Interviewer: Which surface does this nanobody cover on its target, a DUF493 family protein from Victivallis?

Target: MAKQIDPQKQELRFPVDWEFRVIVETAKAEAARPALAAVLEKYEQPPLLHNGLNSSSGRYQTFKAPATLISREMMEALAADLAAVEGVKFVL

Starting nanobody, numbered sequentially: DVQLVESGGGLVQPGGSLRLSCAASESIFSRLSMAWYRQGPGEQRELVAVISRGGSTAYADSVKGRFTISRDNAKNMVYLLMSNLRPEDTAVYYCNRGRTGPWGQGTQVTVSS

Predicted complex (target, then binder):
Amino acid sequence: MAKQIDPQKQELRFPVDWEFRVIVETAKAEAARPALAAVLEKYEQPPLLHNGLNSSSGRYQTFKAPATLISREMMEALAADLAAVEGVKFVL
Amino acid sequence: DVQLVESGGGLVQPGGSLRLSCAASESIFSRLSMAWYRQGPGEQRELVAVISRGGSTAYADSVKGRFTISRDNAKNMVYLLMSNLRPEDTAVYYCNRGRTGPWGQGTQVTVSS
Repeated sequence: MAKQIDPQKQELRFPVDWEFRVIVETAKAEAARPALAAVLEKYEQPPLLHNGLNSSSGRYQTFKAPATLISREMMEALAADLAAVEGVKFVL
Repeated sequence: DVQLVESGGGLVQPGGSLRLSCAASESIFSRLSMAWYRQGPGEQRELVAVISRGGSTAYADSVKGRFTISRDNAKNMVYLLMSNLRPEDTAVYYCNRGRTGPWGQGTQVTVSS
């Protein structure tokens, strides 16, 4: 099943294994990591973040946050909670 | 030694039924959603069914209406009841908390025509 474009992601069929990409201000990244892990745990997902690519300027870091999503409501709620962590600029 | 032990597979005729079991460690089970995956010959591992801690479920379209995932939180067990089995259900079945390892050995289900 092909992954599709943000934020509607209308083509997703659930359940699906997904990997959120969380773009964070570098200055905030150290504090954001445990907060993002706690969000994953709230949704019963392993609190496992992986480092992604940083911006060429170094102003941003990417964390990869895998989740097994059972519904669109879960996807939207989890994305919103990730986005609410201080220092997060985007959740893709 | 893995923290996940799948069992209950076997050889069955088309239209038959099997119940798979997954024994999981307390640290994996008690706080997490659990899922069944399968991997057929020459195929990538695919997500089959998922169950939240509170019992909400979702199924891949290929098994919906035929498979039922359940869990017993007191025993740290996850089950997959498979009915109306088809040859294309032949695979090694794995349980896990997501597609990230570690994986157990899995349990082989073979549906022969």

Designer: It covers an acidic stretch, target E41 and E44, running into Q45 and P46, and a largely nonpolar patch of P15, V16, T68 and I70 beside D17. Every structure and binding verdict here is computed, not measured.

Interviewer: Rate these nanobody mutations for affinity: R to E at position 31, L to F at 32, R to P at 53 and R to V at 99.

Designer: Strongly negative, by prediction; no reliable pose emerges. In CDR1, R31 pairs with target E41, which glutamate would probably repel. But L32, CDR2's R53 and CDR3's R99 also touch the target, so blame is uncertain.

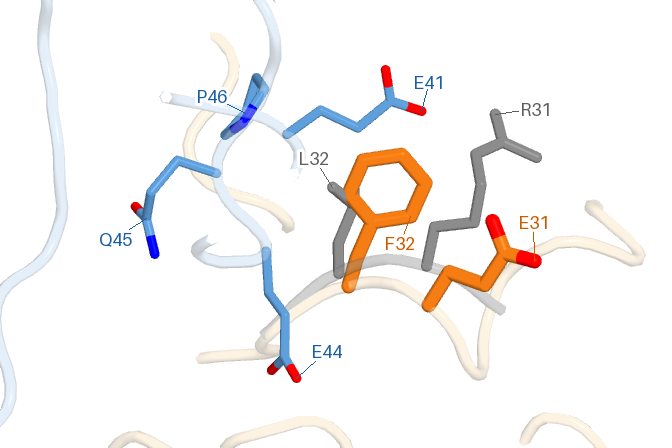
L32F and R31E overlaid on the earlier pose near target E41 and E44 to P46, with old side chains gray, new orange and target blue. In every panel, a dashed line is a polar contact in that particular model; a bond that most other predictions lack is treated as absent in the text.

Interviewer: What do Y to R at 59 and R to G at 99 do?

Designer: They sharply weaken predicted binding, leaving placement uncertain. CDR2's Y59 only grazes target F14 and P15, while glycine removes the side chain resting on target D17.

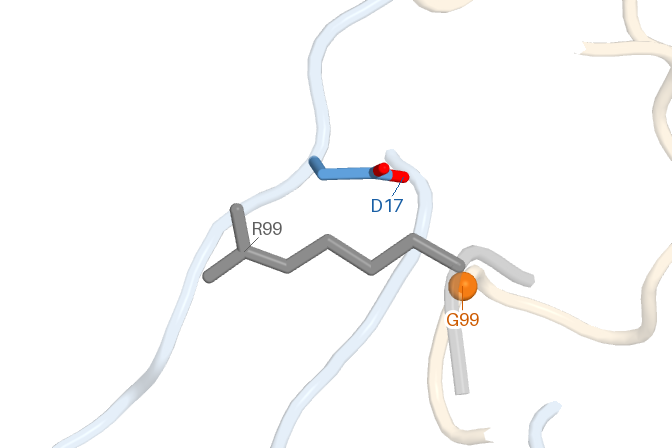
R99G beside target D17.

Interviewer: State whether this is favourable: R to H at 31, L to E at 32, S to H at 33, G to N at 98.

Designer: Unfavourable, as modelled. H31 loses the salt bridge to target E41, and E32 keeps only P46 of leucine's three partners. H33 retains CDR1's backbone hydrogen bond to target E44 and reaches T68, but framework L47 loses T68. CDR3's N98 makes only glancing contacts.

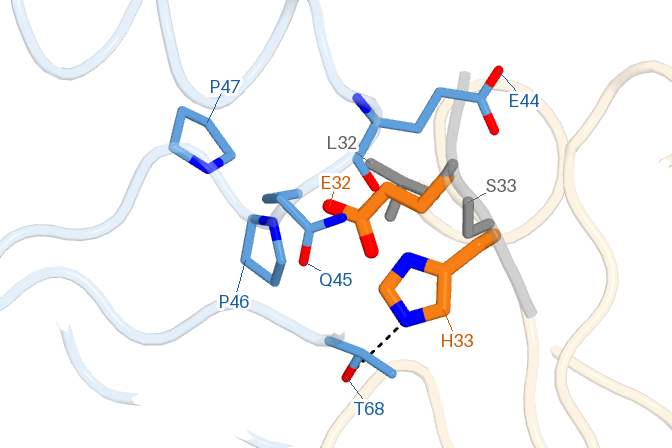
S33H and L32E near target E44 to P47 and T68.

Interviewer: Does binding get better or worse with R to V at 31 and S to N at 33?

Designer: Much worse, the prediction says, with no dependable pose. Valine cannot pair with target E41, and asparagine may crowd the close backbone contact with E44.

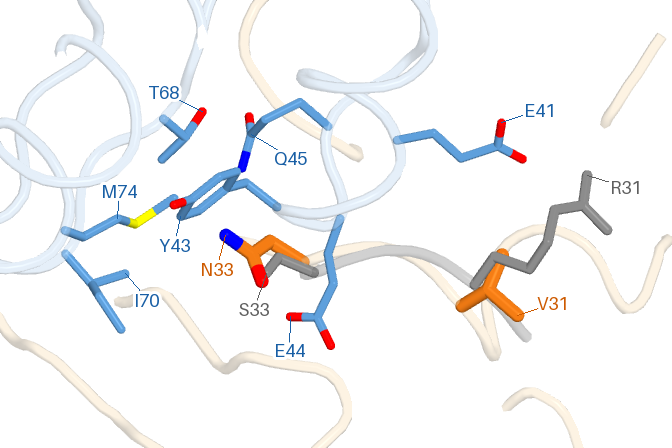
S33N and R31V near target E41, E44 and T68.

Interviewer: Rate S to D at 33 with R to T at 99.

Designer: Strongly negative in the model, which cannot settle the complex. Aspartate would put negative charge beside target E44, where serine hydrogen-bonds, and threonine may fall short of D17.

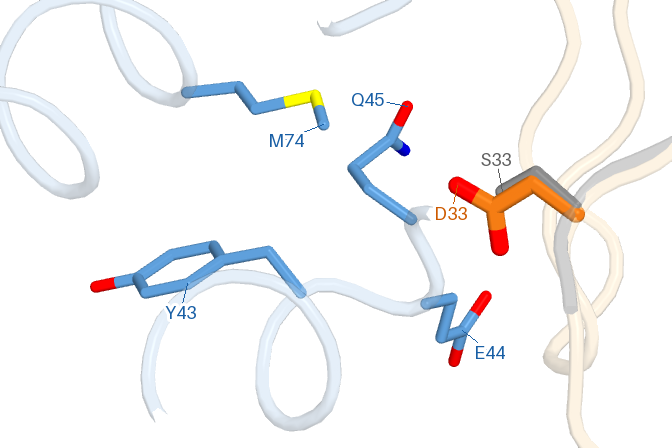
S33D overlaid on the earlier pose near target Y43 to Q45.

Interviewer: What do V to T at 50 and A to V at 58 do?

Designer: Predicted binding drops steeply, without a credible pose. Both CDR2 residues lie against target P15 and I70. Added polarity at 50 or bulk at 58 may spoil that nonpolar fit.

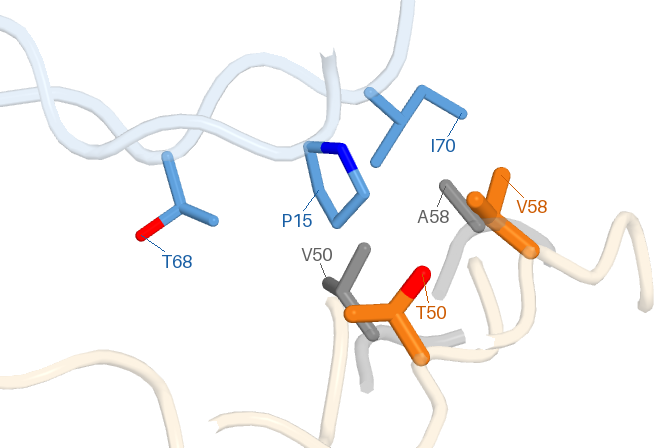
V50T and A58V by target P15, T68 and I70.

Interviewer: Is S to D at 52 with R to Y at 99 favourable?

Designer: Highly unfavourable, by prediction, and the pose is unresolved. CDR2's S52 skims target E44, so aspartate might be repelled. Tyrosine also removes the positive charge near target D17.

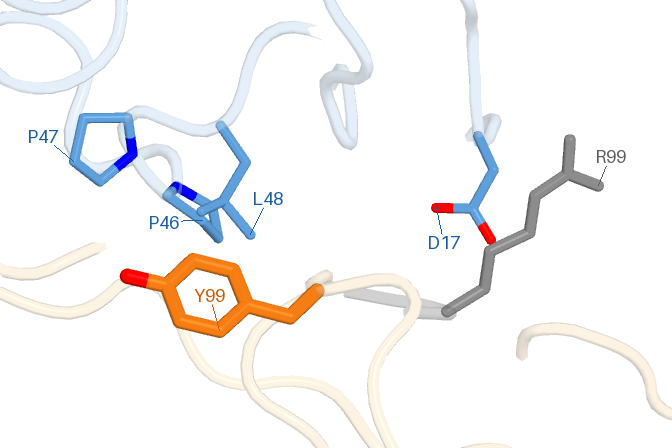
R99Y overlaid on the earlier pose near target D17 and P46 to L48.

Interviewer: Better or worse with S to R at 33, V to T at 50, A to W at 58 and R to Y at 99?

Designer: Far worse, as computed, with no trustworthy placement. Two small contact residues, at 33 and 58, become very large, so crowding is plausible.

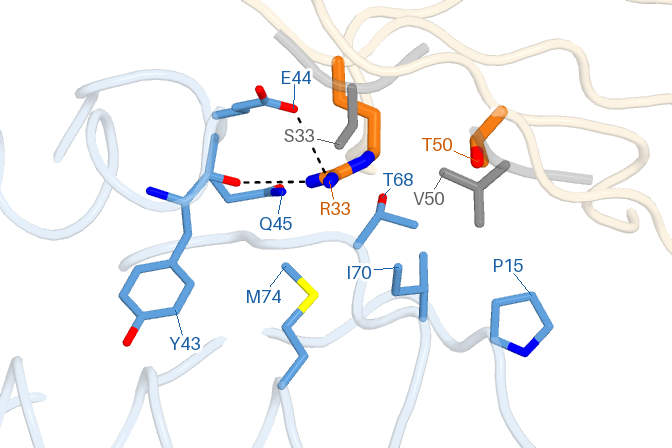
S33R and V50T near target P15, E44, T68 and I70.

Interviewer: Rate A to D at 58 with G to A at 98.

Designer: Strongly negative, and no firm pose is predicted. Aspartate would press a charge against nonpolar target P15 and I70. G98 only brushes target T68, though its flexibility could matter.

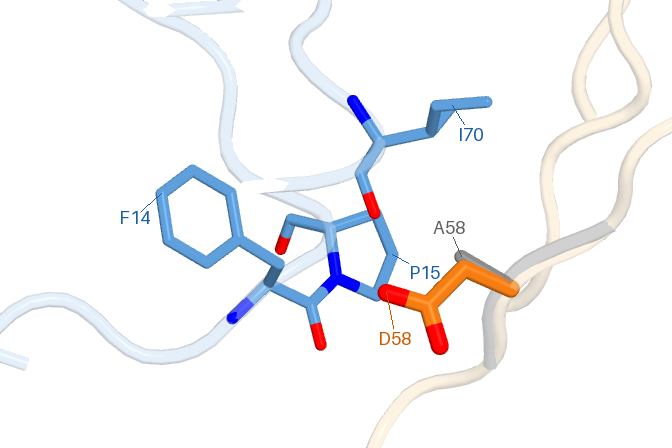
A58D overlaid on the earlier pose near target F14, P15 and I70.

Interviewer: What do A to W at 58 and R to N at 99 do?

Designer: They greatly weaken modelled binding, leaving no convincing complex. Tryptophan may not fit alanine's space against target P15 and I70, and asparagine is shorter and uncharged opposite D17.

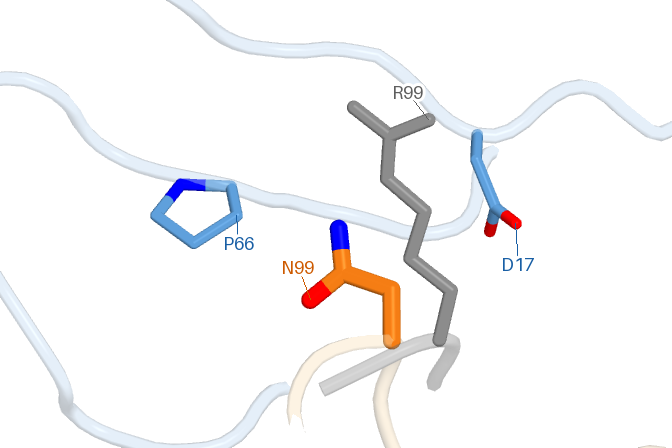
R99N overlaid on the earlier pose near target D17 and P66.

Interviewer: Is L to Y at 32 with S to A at 33 favourable?

Designer: Favourable, by prediction, and this design becomes the current lead. Y32 keeps leucine's contacts with target E44, Q45 and P46, adds P47, and hydrogen-bonds to E41. A33 gives up serine's side-chain bond to E44 but keeps the backbone one, and binder R53 now leans on E44. Tyrosine's ring and hydroxyl seem to suit this mixed surface, though the pair shares the credit.

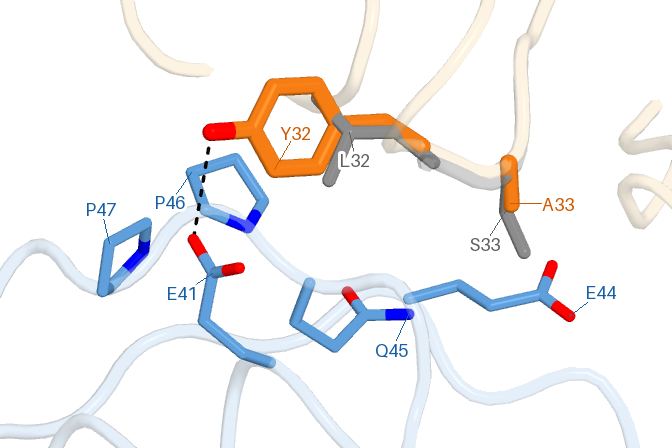
L32Y and S33A against target E41 and E44 to P47.

Interviewer: Better or worse with R to L at 97 and R to Y at 99?

Designer: Most likely neither; predicted binding holds and the current lead stays. In CDR3, L97 rests on target P46 as arginine does, while Y99 only skims D17 and T68. So R99 is dispensable here, which cautions against blaming it for earlier losses.

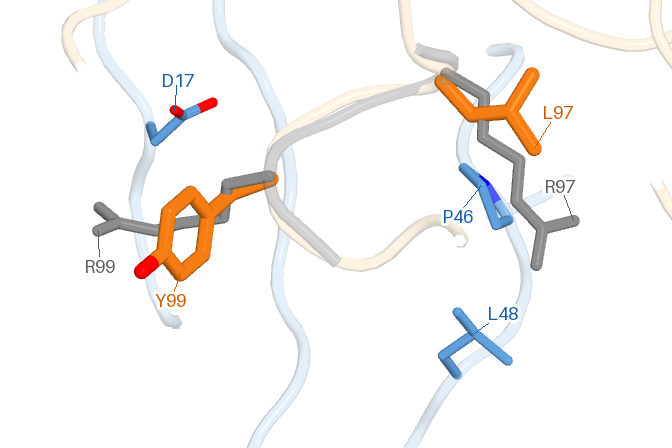
R99Y and R97L near target D17, P46 and L48.

Interviewer: Rate S to E at 56 with R to K at 97.

Designer: Positive, as modelled, making this the current lead. In CDR2, E56 settles against target I70, which serine hardly reaches, perhaps using its longer carbon stem. K97 preserves the contact with target P46.

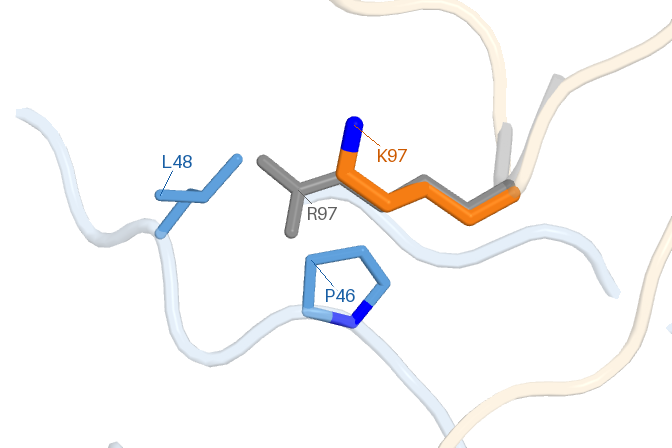
R97K near target P46 and L48.

Interviewer: What do I to F at 28, S to T at 52, K to R at 97 and G to D at 101 do?

Designer: They strengthen predicted binding and are carried forward. Their own contacts don't explain why: CDR1's F28 and CDR3's D101 have no stable target contact, T52 still grazes target E44 and I70, and R97 stays on P46. Elsewhere, binder R99 gains a salt bridge to D17, T100 meets L48, and Y32's bond to E41 shows again. The loops may be settling differently.

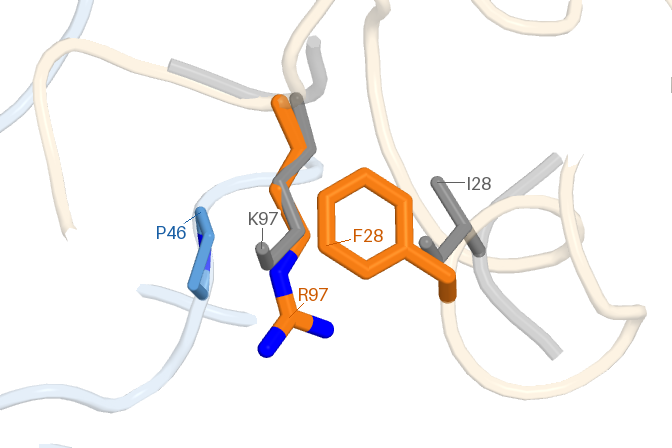
K97R and I28F, with target P46.

Interviewer: Is this favourable: R to Y at 31, V to F at 50, T to R at 52, E to L at 56?

Designer: Highly unfavourable, by prediction. R52 gains a salt bridge to target E44, but Y31 forfeits the one to E41. L56 keeps target I70, while F50 loses P15 and binder L47 loses T68, suggesting the ring disturbs that patch.

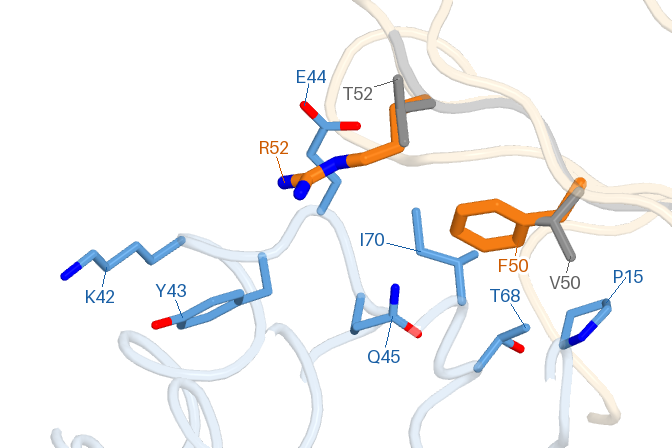
V50F and T52R near target P15, E44, T68 and I70.

Interviewer: Better or worse with R to V at 53 and T to S at 100?

Designer: Much worse, as computed. V53 keeps its backbone bond and packing with target E44, while S100 shifts from L48 to P46. Binder R31 loses its salt bridge to E41 and L47 loses T68, so the whole interface may shift.

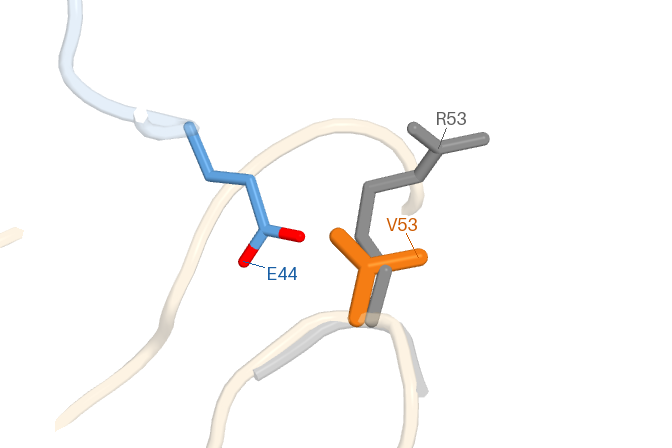
R53V beside target E44.

Interviewer: Rate Y to L at 32 with E to S at 56.

Designer: Negative, by prediction. Restoring these starting residues costs position 32 its contacts with target E41 and P47, and position 56 its hold on I70. Binder R53 also stops packing against E44, and T100 leaves L48. That supports Y32 and E56 as a pair.

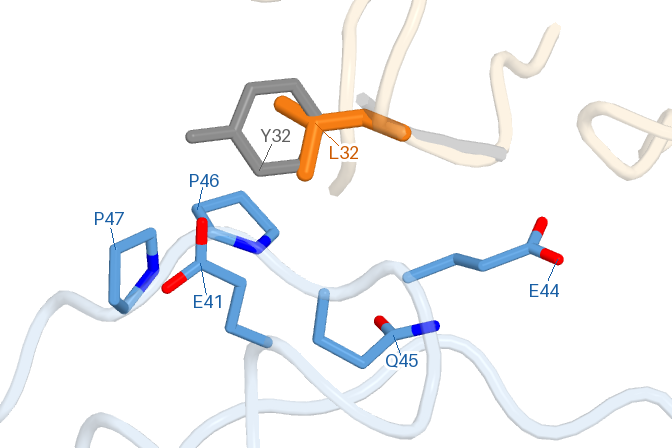
Y32L near target E41 and E44 to P47.

Interviewer: What do V to Y at 50 and R to K at 99 do?

Designer: They sharply weaken predicted binding, with no reliable pose. Lysine keeps the charge facing target D17, so I suspect tyrosine overfills valine's place against P15, T68 and I70.

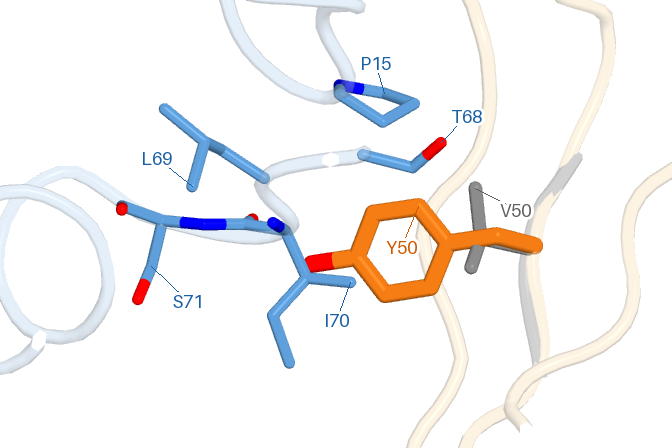
V50Y overlaid on the earlier pose near target P15, T68 and I70.

Interviewer: Which design comes out best?

Designer: The one carrying F28, Y32, A33, T52, E56 and D101, with R97 restored. It has a confidently modelled interface and is predicted to bind far better than the start.

Its sequence: DVQLVESGGGLVQPGGSLRLSCAASESFFSRYAMAWYRQGPGEQRELVAVITRGGETAYADSVKGRFTISRDNAKNMVYLLMSNLRPEDTAVYYCNRGRTDPWGQGTQVTVSS

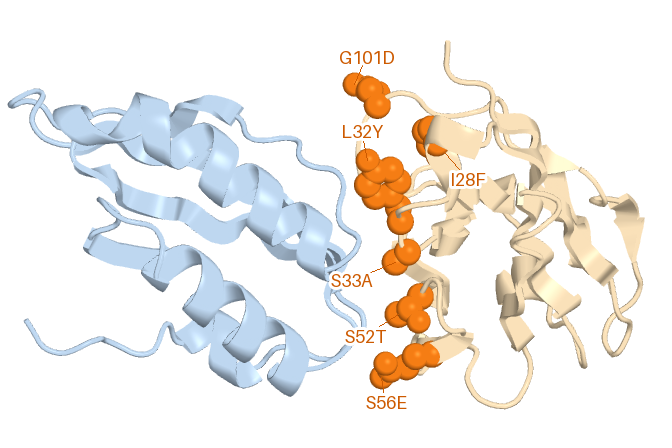
The final complex, target pale blue and nanobody pale orange, with side chains differing from the start as orange spheres.

Interviewer: What does this target want from a binder?

Designer: Along the acidic stretch, the predictions favour R31 pairing with target E41, Y32 lying across E44 to P47, a small residue at 33 bonding backbone to backbone with E44, and R53 alongside. On the nonpolar patch they favour framework L47, compact V50 and A58, and E56 reaching target I70. Framework Y37 and R99 meet target D17, and R97 and T100 cover P46 and L48, though 97 and 99 tolerate some change.

They disfavour replacing R31, enlarging 33, adding bulk or polarity at 50 or 58, and placing acids beside target E44. These mutations all come in groups, so each single-position preference remains an inference.